# Side-chain swaps in an antibody Fv against a phage baseplate upper protein

The target was a phage baseplate upper protein from a Pseudomonadota bacterium.

Target sequence: MAMRKDNTIEYVEGDIPDPLRGEYRDKDGKVIDITGFTITLHIGYEGIPLVKTATITDGVNGIFEFAWEPGDIMAGDYEAEVQIMNASGRPLTYPASAGEFYFKIREAIA

Starting Fv, with heavy (HC) and light (LC) chains each numbered sequentially: VH: EVQLQQSGTVLARPGASVKMSCEASGYISTKYYIHWVKQRPGQGLEWIGAIQFKNGKTSYIQKFKGKAKLTAVTSTTSVYMELSSLTNEDSAVYYCTLQKWTPDRNYWGQGTLVTVSA VL: EIVLTQSPVTLSVTPGDSVSLSCRASRDIEILLHWFQQTSHESPRLLIKYAVSLESGIPSRFSGSGSGTDFTLSINSVETEDFGMYFCQQIQSKLRTFGGGTKLEIK

Modelled complex:
């Protein structure tokens, strides 16, 4: 699964960006029905990770998103990982090349 | 398979400091975090704080800021917790725990008993 | 800080009974709640992740439900090895606080 083309997401600290959209596809590029799945995003912030839950926006077509709250976006370079649990609660965490990505967050200039 | 091995029982006097260890063995990425949890006899679990292996950065609950200090040896997967200015309220078992994401597994150390008595 | 209130404090049952344990959060934590078991002088172990997801190796008689502020751990047909302490933990905030616990004891 890939959330973005280059697996790197760039934000500015203090922003509340648009929701981060993801798609869950198999190795052949076919969508996977994620209705009832639990999907979490783990951003490797210093000291303790930020954990976000996904909203399943189109389960049949494998589409989900993470909404941001004030304070979620902190300056620095961080690894992140998406964990996917199916409707029965079994985890489906993908390998680094498929489900791991990076946040590059700059300090605000103003 | 990951195992968390904690250092042995500590008997200390009020006002002293103690330092205990938690060593993660097995194949583990330094991106993970060690969390520390306090449990007084017959009491519940209190989350103290956490430290990331790779950079030694920490988070603490307010109650334990200044009481607990977490450190890590970044070339290994060993972490330490130092408790300072000990009082009877610090007598407890202290656990380290780790949540691994790939594969998704939760690990706990065996606990370190700290007894503070005059 | 997010406060988790567990009830009852103590629950006395006979093996074979089915029980439910409650955890209430002081604010909406979505599904970001875990349940732990601690039996007799051992380290806690994770039972349920994200309110509903059973940890690998945990018997299916355990289940979780709830979201937002009200969460339930259910044990269908309690077995003798189930007696001990049960704790909820929230991971919505950086400060990963625990509830006060429920003691499950033999009647």

All structures and binding outcomes were predicted computationally, not measured.

## HC D104N and LC K94R

In the starting Fv, the first parent, HC Asp104 hydrogen-bonded to target Gln83 and LC Lys94 lay against target Ile48. Swapping both was predicted to destabilize the complex. The design could not be placed reliably, leaving the cause unclear.

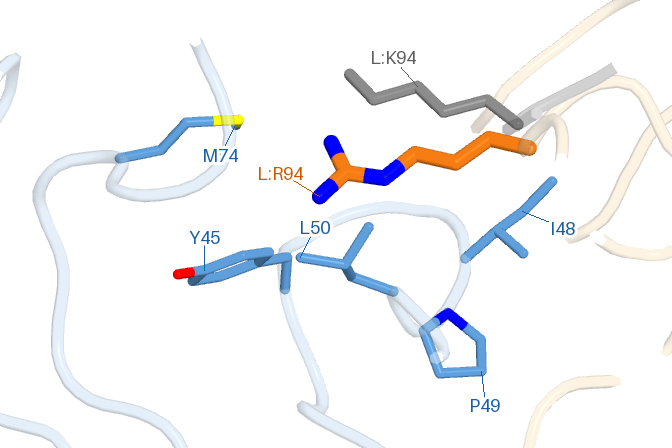
LC K94R near target Tyr45, Ile48 and Met74, with the old side chain gray, the new one orange and target residues blue. Only one of the repeated predictions is pictured each time, with dashes for its possible hydrogen bonds; some don't hold up in repeat predictions, and the text doesn't count them.

## HC N55H and LC S53R

HC Asn55 grazed target Glu46, while LC Ser53 rested on target Met85 and Gly89. A large destabilization was predicted, and no dependable pose emerged. A long, charged arginine may suit the nonpolar methionine surface poorly.

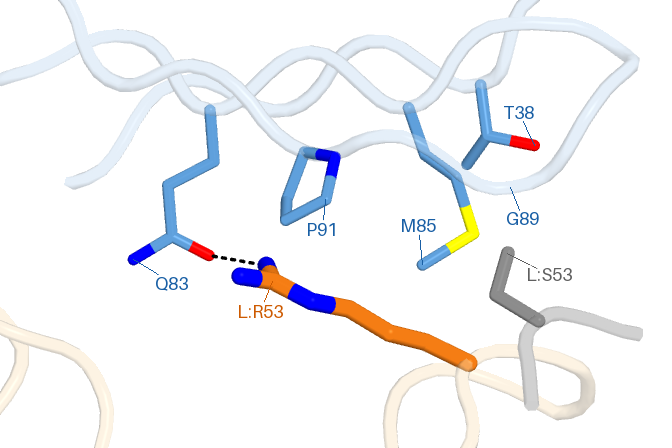
LC S53R near target Met85 and Gly89.

## HC K54W, LC Y50D and LC S53R

HC Lys54 had no lasting contact. LC Tyr50 covered target Thr38, Thr40 and Met85 and hydrogen-bonded to Gln83, with LC Ser53 also on Met85. These swaps were predicted to destabilize the complex greatly. The pose was uncertain, but losing a ring and placing two charges beside the methionine plausibly contributed.

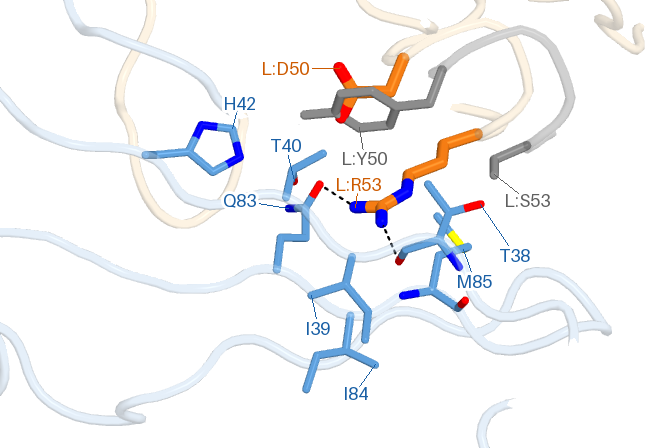
LC Y50D and S53R near target Thr38, Thr40 and Met85.

## HC K54R and S59V

HC Lys54 made no steady contact, whereas HC Ser59 touched target Ile48. The predicted complex was less stable than the parent's. Without a trustworthy pose, neither swap could be singled out.

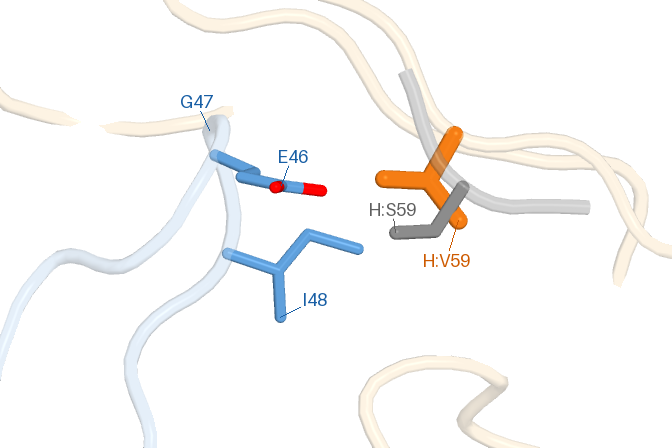
HC S59V near target Gly47 and Ile48.

## HC I51N, N55R and D104L

HC Ile51 and Asn55 brushed target Gly47 and Glu46, respectively, and HC Asp104 bonded to target Gln83. Destabilization was predicted, with the binding mode unresolved. Leucine could not keep the side-chain hydrogen bond, and like the earlier asparagine it removed a negative charge, though either loss may have been incidental.

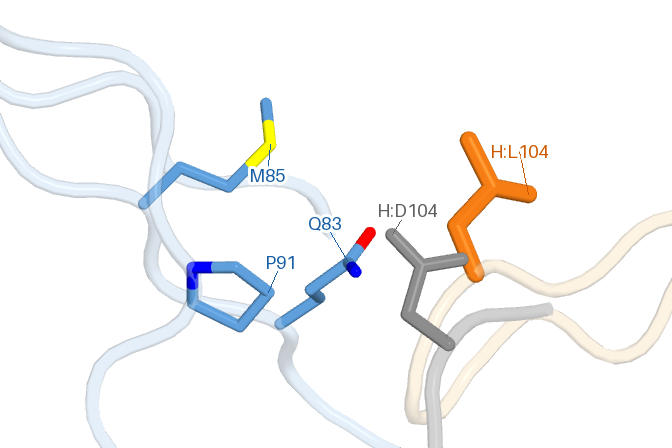
HC D104L near target Gln83 and Met85.

## HC T102K, LC I31L and LC Y50S

HC Thr102 hydrogen-bonded to target Glu81, LC Ile31 touched target Thr38 and Thr53, and LC Tyr50 spanned target Thr38, Thr40, Gln83 and Met85. The design was predicted to destabilize the complex severely. No reliable geometry was obtained, but a second setback without the tyrosine ring suggested that its broad surface mattered.

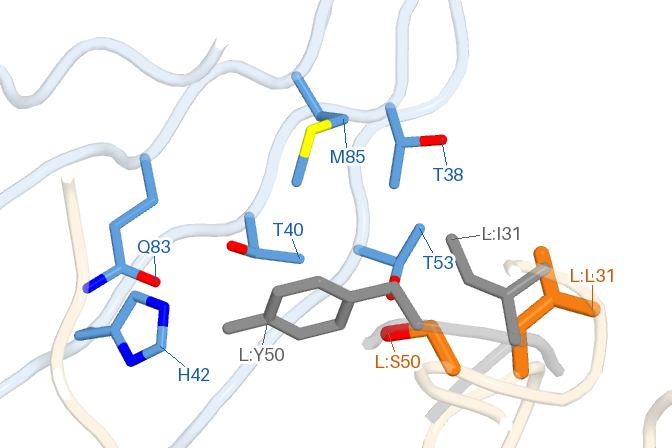
LC Y50S and I31L near target Thr38, Thr40, Thr53 and Met85.

## HC S29D and LC S53F

HC Ser29, in CDR-H1, had no persistent contact, and LC Ser53, in CDR-L2, met target Met85 and Gly89. The pair was predicted to stabilize the complex, and this design became the parent.

LC Phe53 kept those neighbors and added target Thr38 and Ser88, while HC Asp29 made no steady contact. Elsewhere, HC Lys31 gained a salt bridge to target Glu79, although the HC Thr102 bond to target Glu81 and some packing were lost. Broader nonpolar coverage around the methionine was a plausible, unisolated cause.

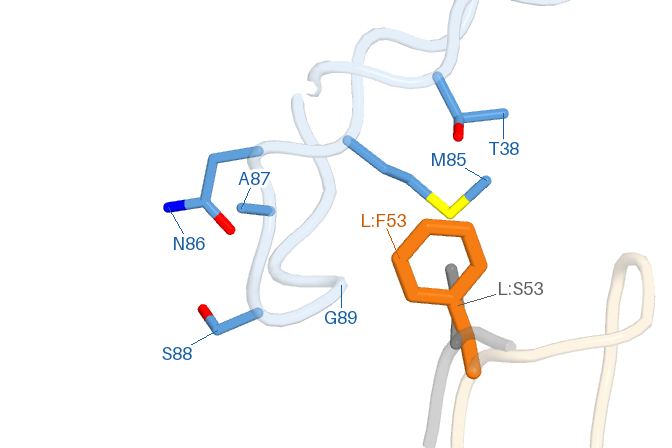
LC S53F near target Thr38, Met85, Ser88 and Gly89.

## LC I31V and K94R

LC Ile31 lay on target Thr53, and LC Lys94 on target Ile48. Together the swaps were predicted to destabilize the complex. LC Arg94 reached target Tyr45, Ile48 and Met74 and bonded to the Glu46 and Ile48 backbone, but the shorter LC Val31 only skimmed target Thr38 and Thr53. That looser fit may have outweighed the arginine's additions.

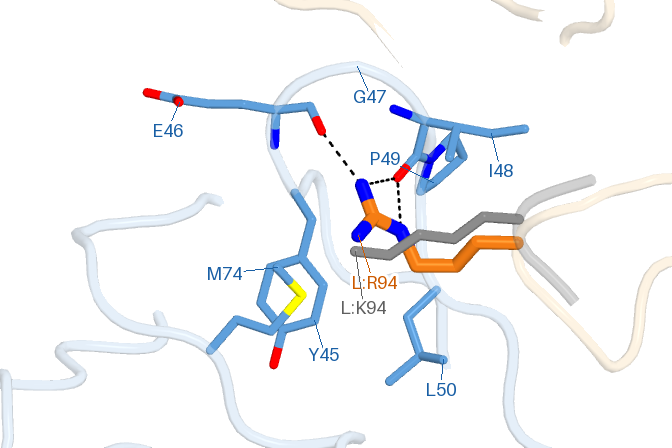
LC K94R near target Tyr45, Glu46, Ile48 and Met74.

## HC W101L, LC Q92Y and LC L95S

HC Trp101, in CDR-H3, contacted target His42, Glu81 and Gln83. In CDR-L3, LC Gln92 grazed target Val51 and LC Leu95 had no regular partner. Stabilization was predicted, and all three swaps passed into the new parent.

HC Leu101 settled against target His42, Pro49 and Glu81. LC Tyr92 hydrogen-bonded to target Glu69, although LC Glu30 now lay near that like charge, and LC Ser95 made no steady contact. Either the compact leucine's fit or the new bond could have helped.

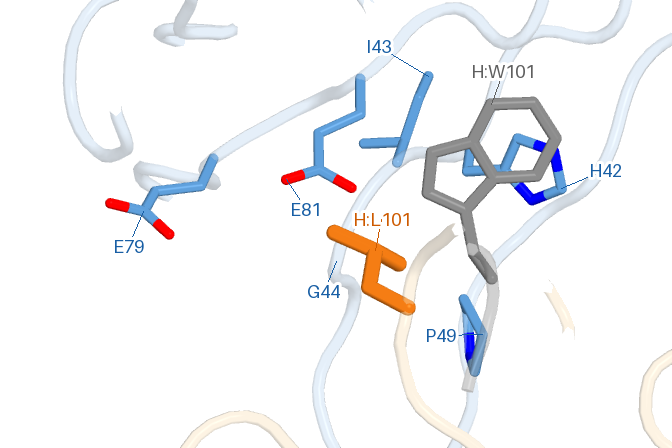
HC W101L near target His42, Pro49 and Glu81, with the old binder overlaid on the new pose.

## HC H35L, HC L101N and LC Y50R

HC His35 brushed target Ile48, HC Leu101 sat on target His42, Pro49 and Glu81, and LC Tyr50 covered target Thr40 and Met85. The computed complex was greatly destabilized, and its arrangement was uncertain. Putting polar side chains at two packing positions was a likely reason.

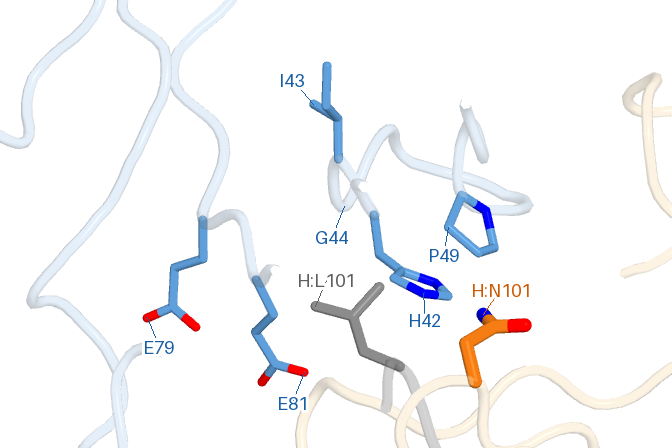
HC L101N near target His42, Pro49 and Glu81.

## HC P103L, LC Y50F and LC F53V

HC Pro103 skimmed target Gln83. LC Tyr50 lay on target Thr40 and Met85, and LC Phe53 on target Thr38, Met85, Ser88 and Gly89. Predicted stability was essentially unchanged, so the parent was retained.

LC Phe50 kept the tyrosine's contacts and added target His42, LC Val53 lost only target Ser88, and HC Leu103 remained peripheral. The hydroxyl at LC 50 thus seemed dispensable, and a smaller hydrophobe at LC 53 tolerable.

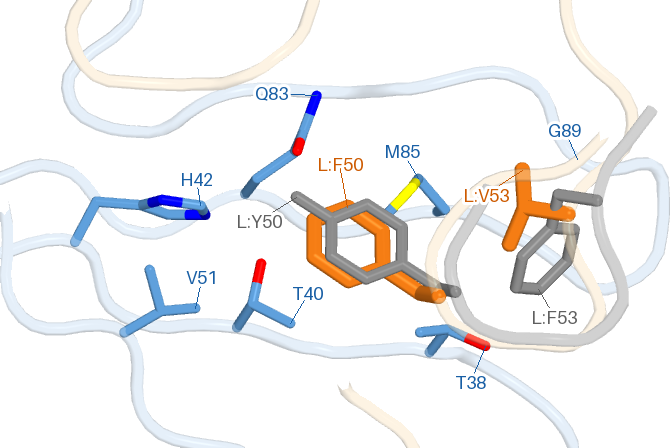
LC Y50F and F53V near target Thr38, Thr40, His42 and Met85.

## HC N55K and LC K94R

HC Asn55 had no steady contact in this parent, and LC Lys94 touched target Ile48. The swaps were predicted to leave stability about the same and were not kept. HC Lys55 formed a salt bridge with target Glu46, while LC Arg94 met target Tyr45 and Ile48 and again bonded to the loop backbone. These added contacts did not explain the neutral result.

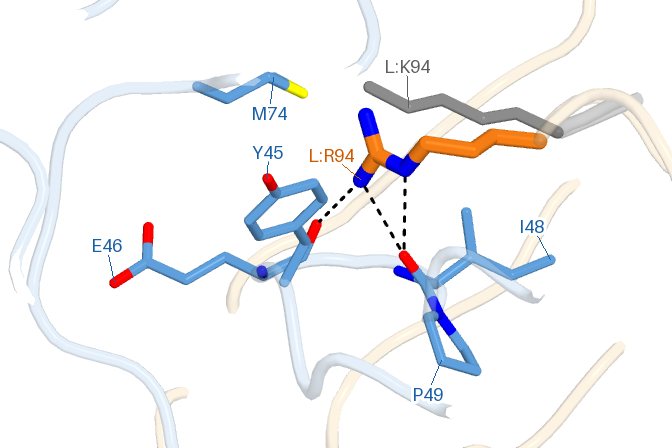
LC K94R near target Tyr45, Glu46 and Ile48.

## HC Y33I, HC T102E and LC F53S

HC Tyr33 lay along target Gly47, Ile48 and Pro49 and bonded to the Tyr45 backbone. HC Thr102 touched target His42 and Gln83 and was again bonded to Glu81, while LC Phe53 covered the target's Met85 patch. This combination was predicted to destabilize the complex.

HC Ile33 retained only target Pro49, LC Ser53 made glancing contacts, and HC Glu102 disengaged, perhaps repelled by target Glu81. New LC Glu30 interactions with target Lys52 and Thr53 apparently did not compensate.

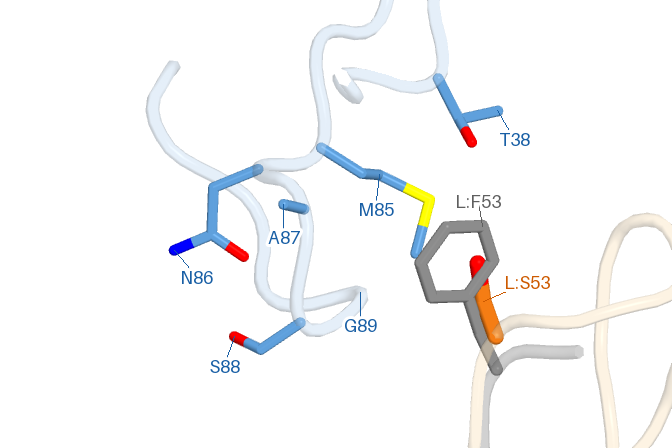
LC F53S near target Thr38, Met85 and Gly89.

## HC T102G and LC I91V

HC Thr102 engaged target His42, Glu81 and Gln83, whereas LC Ile91 only grazed target Val51. A sharp destabilization was predicted. HC Gly102 bonded to target Glu81 through its backbone but lost the packing, while LC Val91 remained marginal. Removing the threonine side chain, and perhaps loosening CDR-H3, seemed the likelier cause.

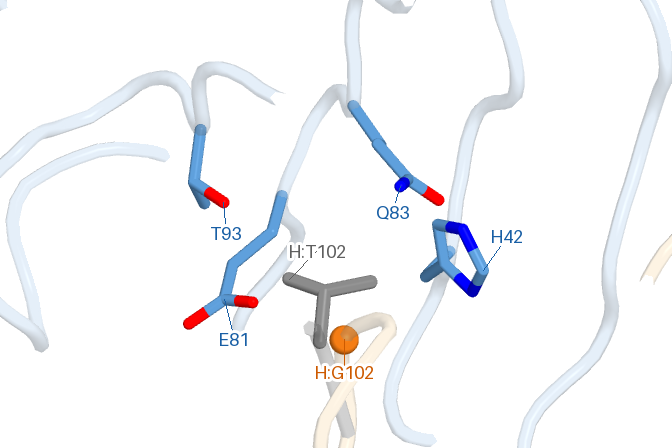
HC T102G near target His42, Glu81 and Gln83.

## HC Q99T, LC V52S and LC K94R

Neither HC Gln99 nor LC Val52 consistently touched the target, and LC Lys94 rested on target Ile48. These swaps were predicted to stabilize the complex and were carried forward.

LC Arg94 contacted target Tyr45, Ile48, Leu50 and Met74 and bonded to the Glu46 and Ile48 backbone. HC Ala50 gained contact with target Ile48, while HC Tyr33 lost its backbone bond. Because earlier arginine designs had brought no predicted gain, HC Thr99 or LC Ser52, both still out of contact, may have helped indirectly.

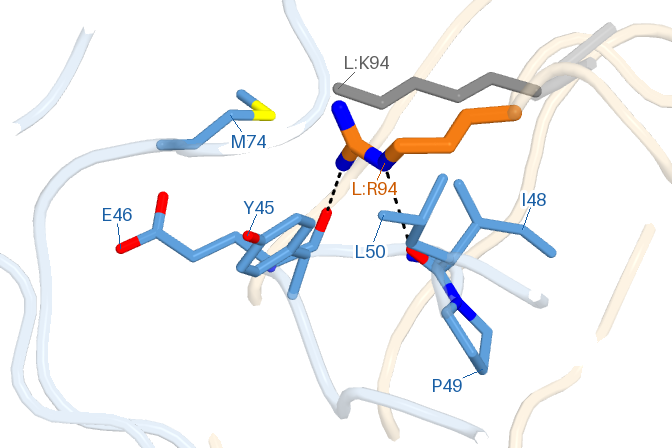
LC K94R near target Tyr45, Ile48, Leu50 and Met74.

## HC K57L, HC L101F and LC F53T

HC Lys57 lay against target Glu46. HC Leu101 contacted target His42, Pro49, Ala80 and Glu81, with a backbone bond to His42, and LC Phe53 covered target Thr38, Met85 and Gly89. The design was predicted to destabilize the complex substantially and could not be positioned with confidence. Lost charge complementarity, a poorer fit at HC 101 or reduced nonpolar coverage could each have contributed.

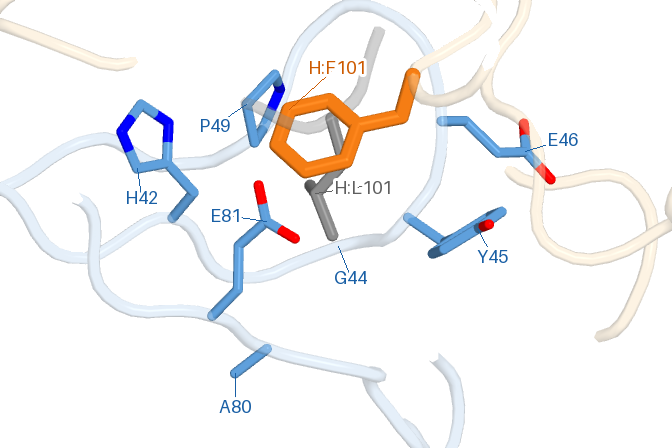
HC L101F near target His42, Pro49, Ala80 and Glu81.

## Overall design and target preferences

The best design combined HC S29D, Q99T and W101L with LC V52S, S53F, Q92Y, K94R and L95S. Its confidently modelled complex was predicted to be far more stable than the starting one.

Final sequence: VH: EVQLQQSGTVLARPGASVKMSCEASGYIDTKYYIHWVKQRPGQGLEWIGAIQFKNGKTSYIQKFKGKAKLTAVTSTTSVYMELSSLTNEDSAVYYCTLTKLTPDRNYWGQGTLVTVSA VL: EIVLTQSPVTLSVTPGDSVSLSCRASRDIEILLHWFQQTSHESPRLLIKYASFLESGIPSRFSGSGSGTDFTLSINSVETEDFGMYFCQQIYSRSRTFGGGTKLEIK

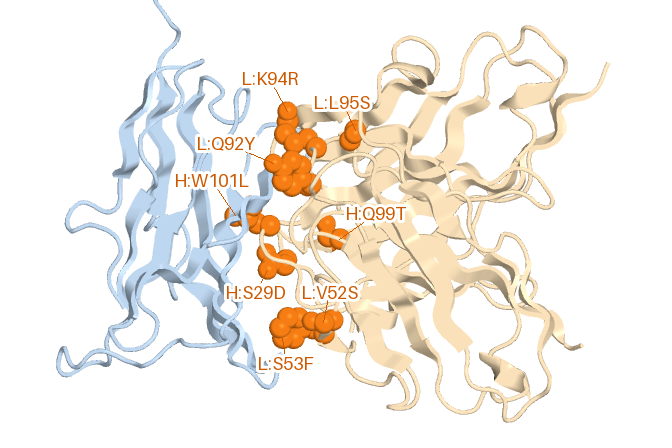
The final complex, with the target pale blue, the binder pale orange and changed side chains as orange spheres.

The predictions favored enclosing the target's Ile48 loop with HC Tyr33, His35, Trp47, Ala50 and Ser59, while LC Arg94 and Arg96 supplied packing and hydrogen bonds to its backbone. Around target His42 and Glu81, they favored a compact hydrophobe at HC 101 and a small hydrogen-bonding side chain, threonine, at HC 102, with HC Lys31 pairing with target Glu79 and Glu81. The target's Met85 patch suited an aromatic ring at LC 50 and a nonpolar residue at LC 53, and target Thr53 suited isoleucine at LC 31.

Since swaps were never tested singly, these preferences remained inferences. The predictions argued against charged or small polar replacements over the Met85 patch, against lysine, glutamate or glycine at HC 102, and against assuming that added contacts alone would stabilize the complex.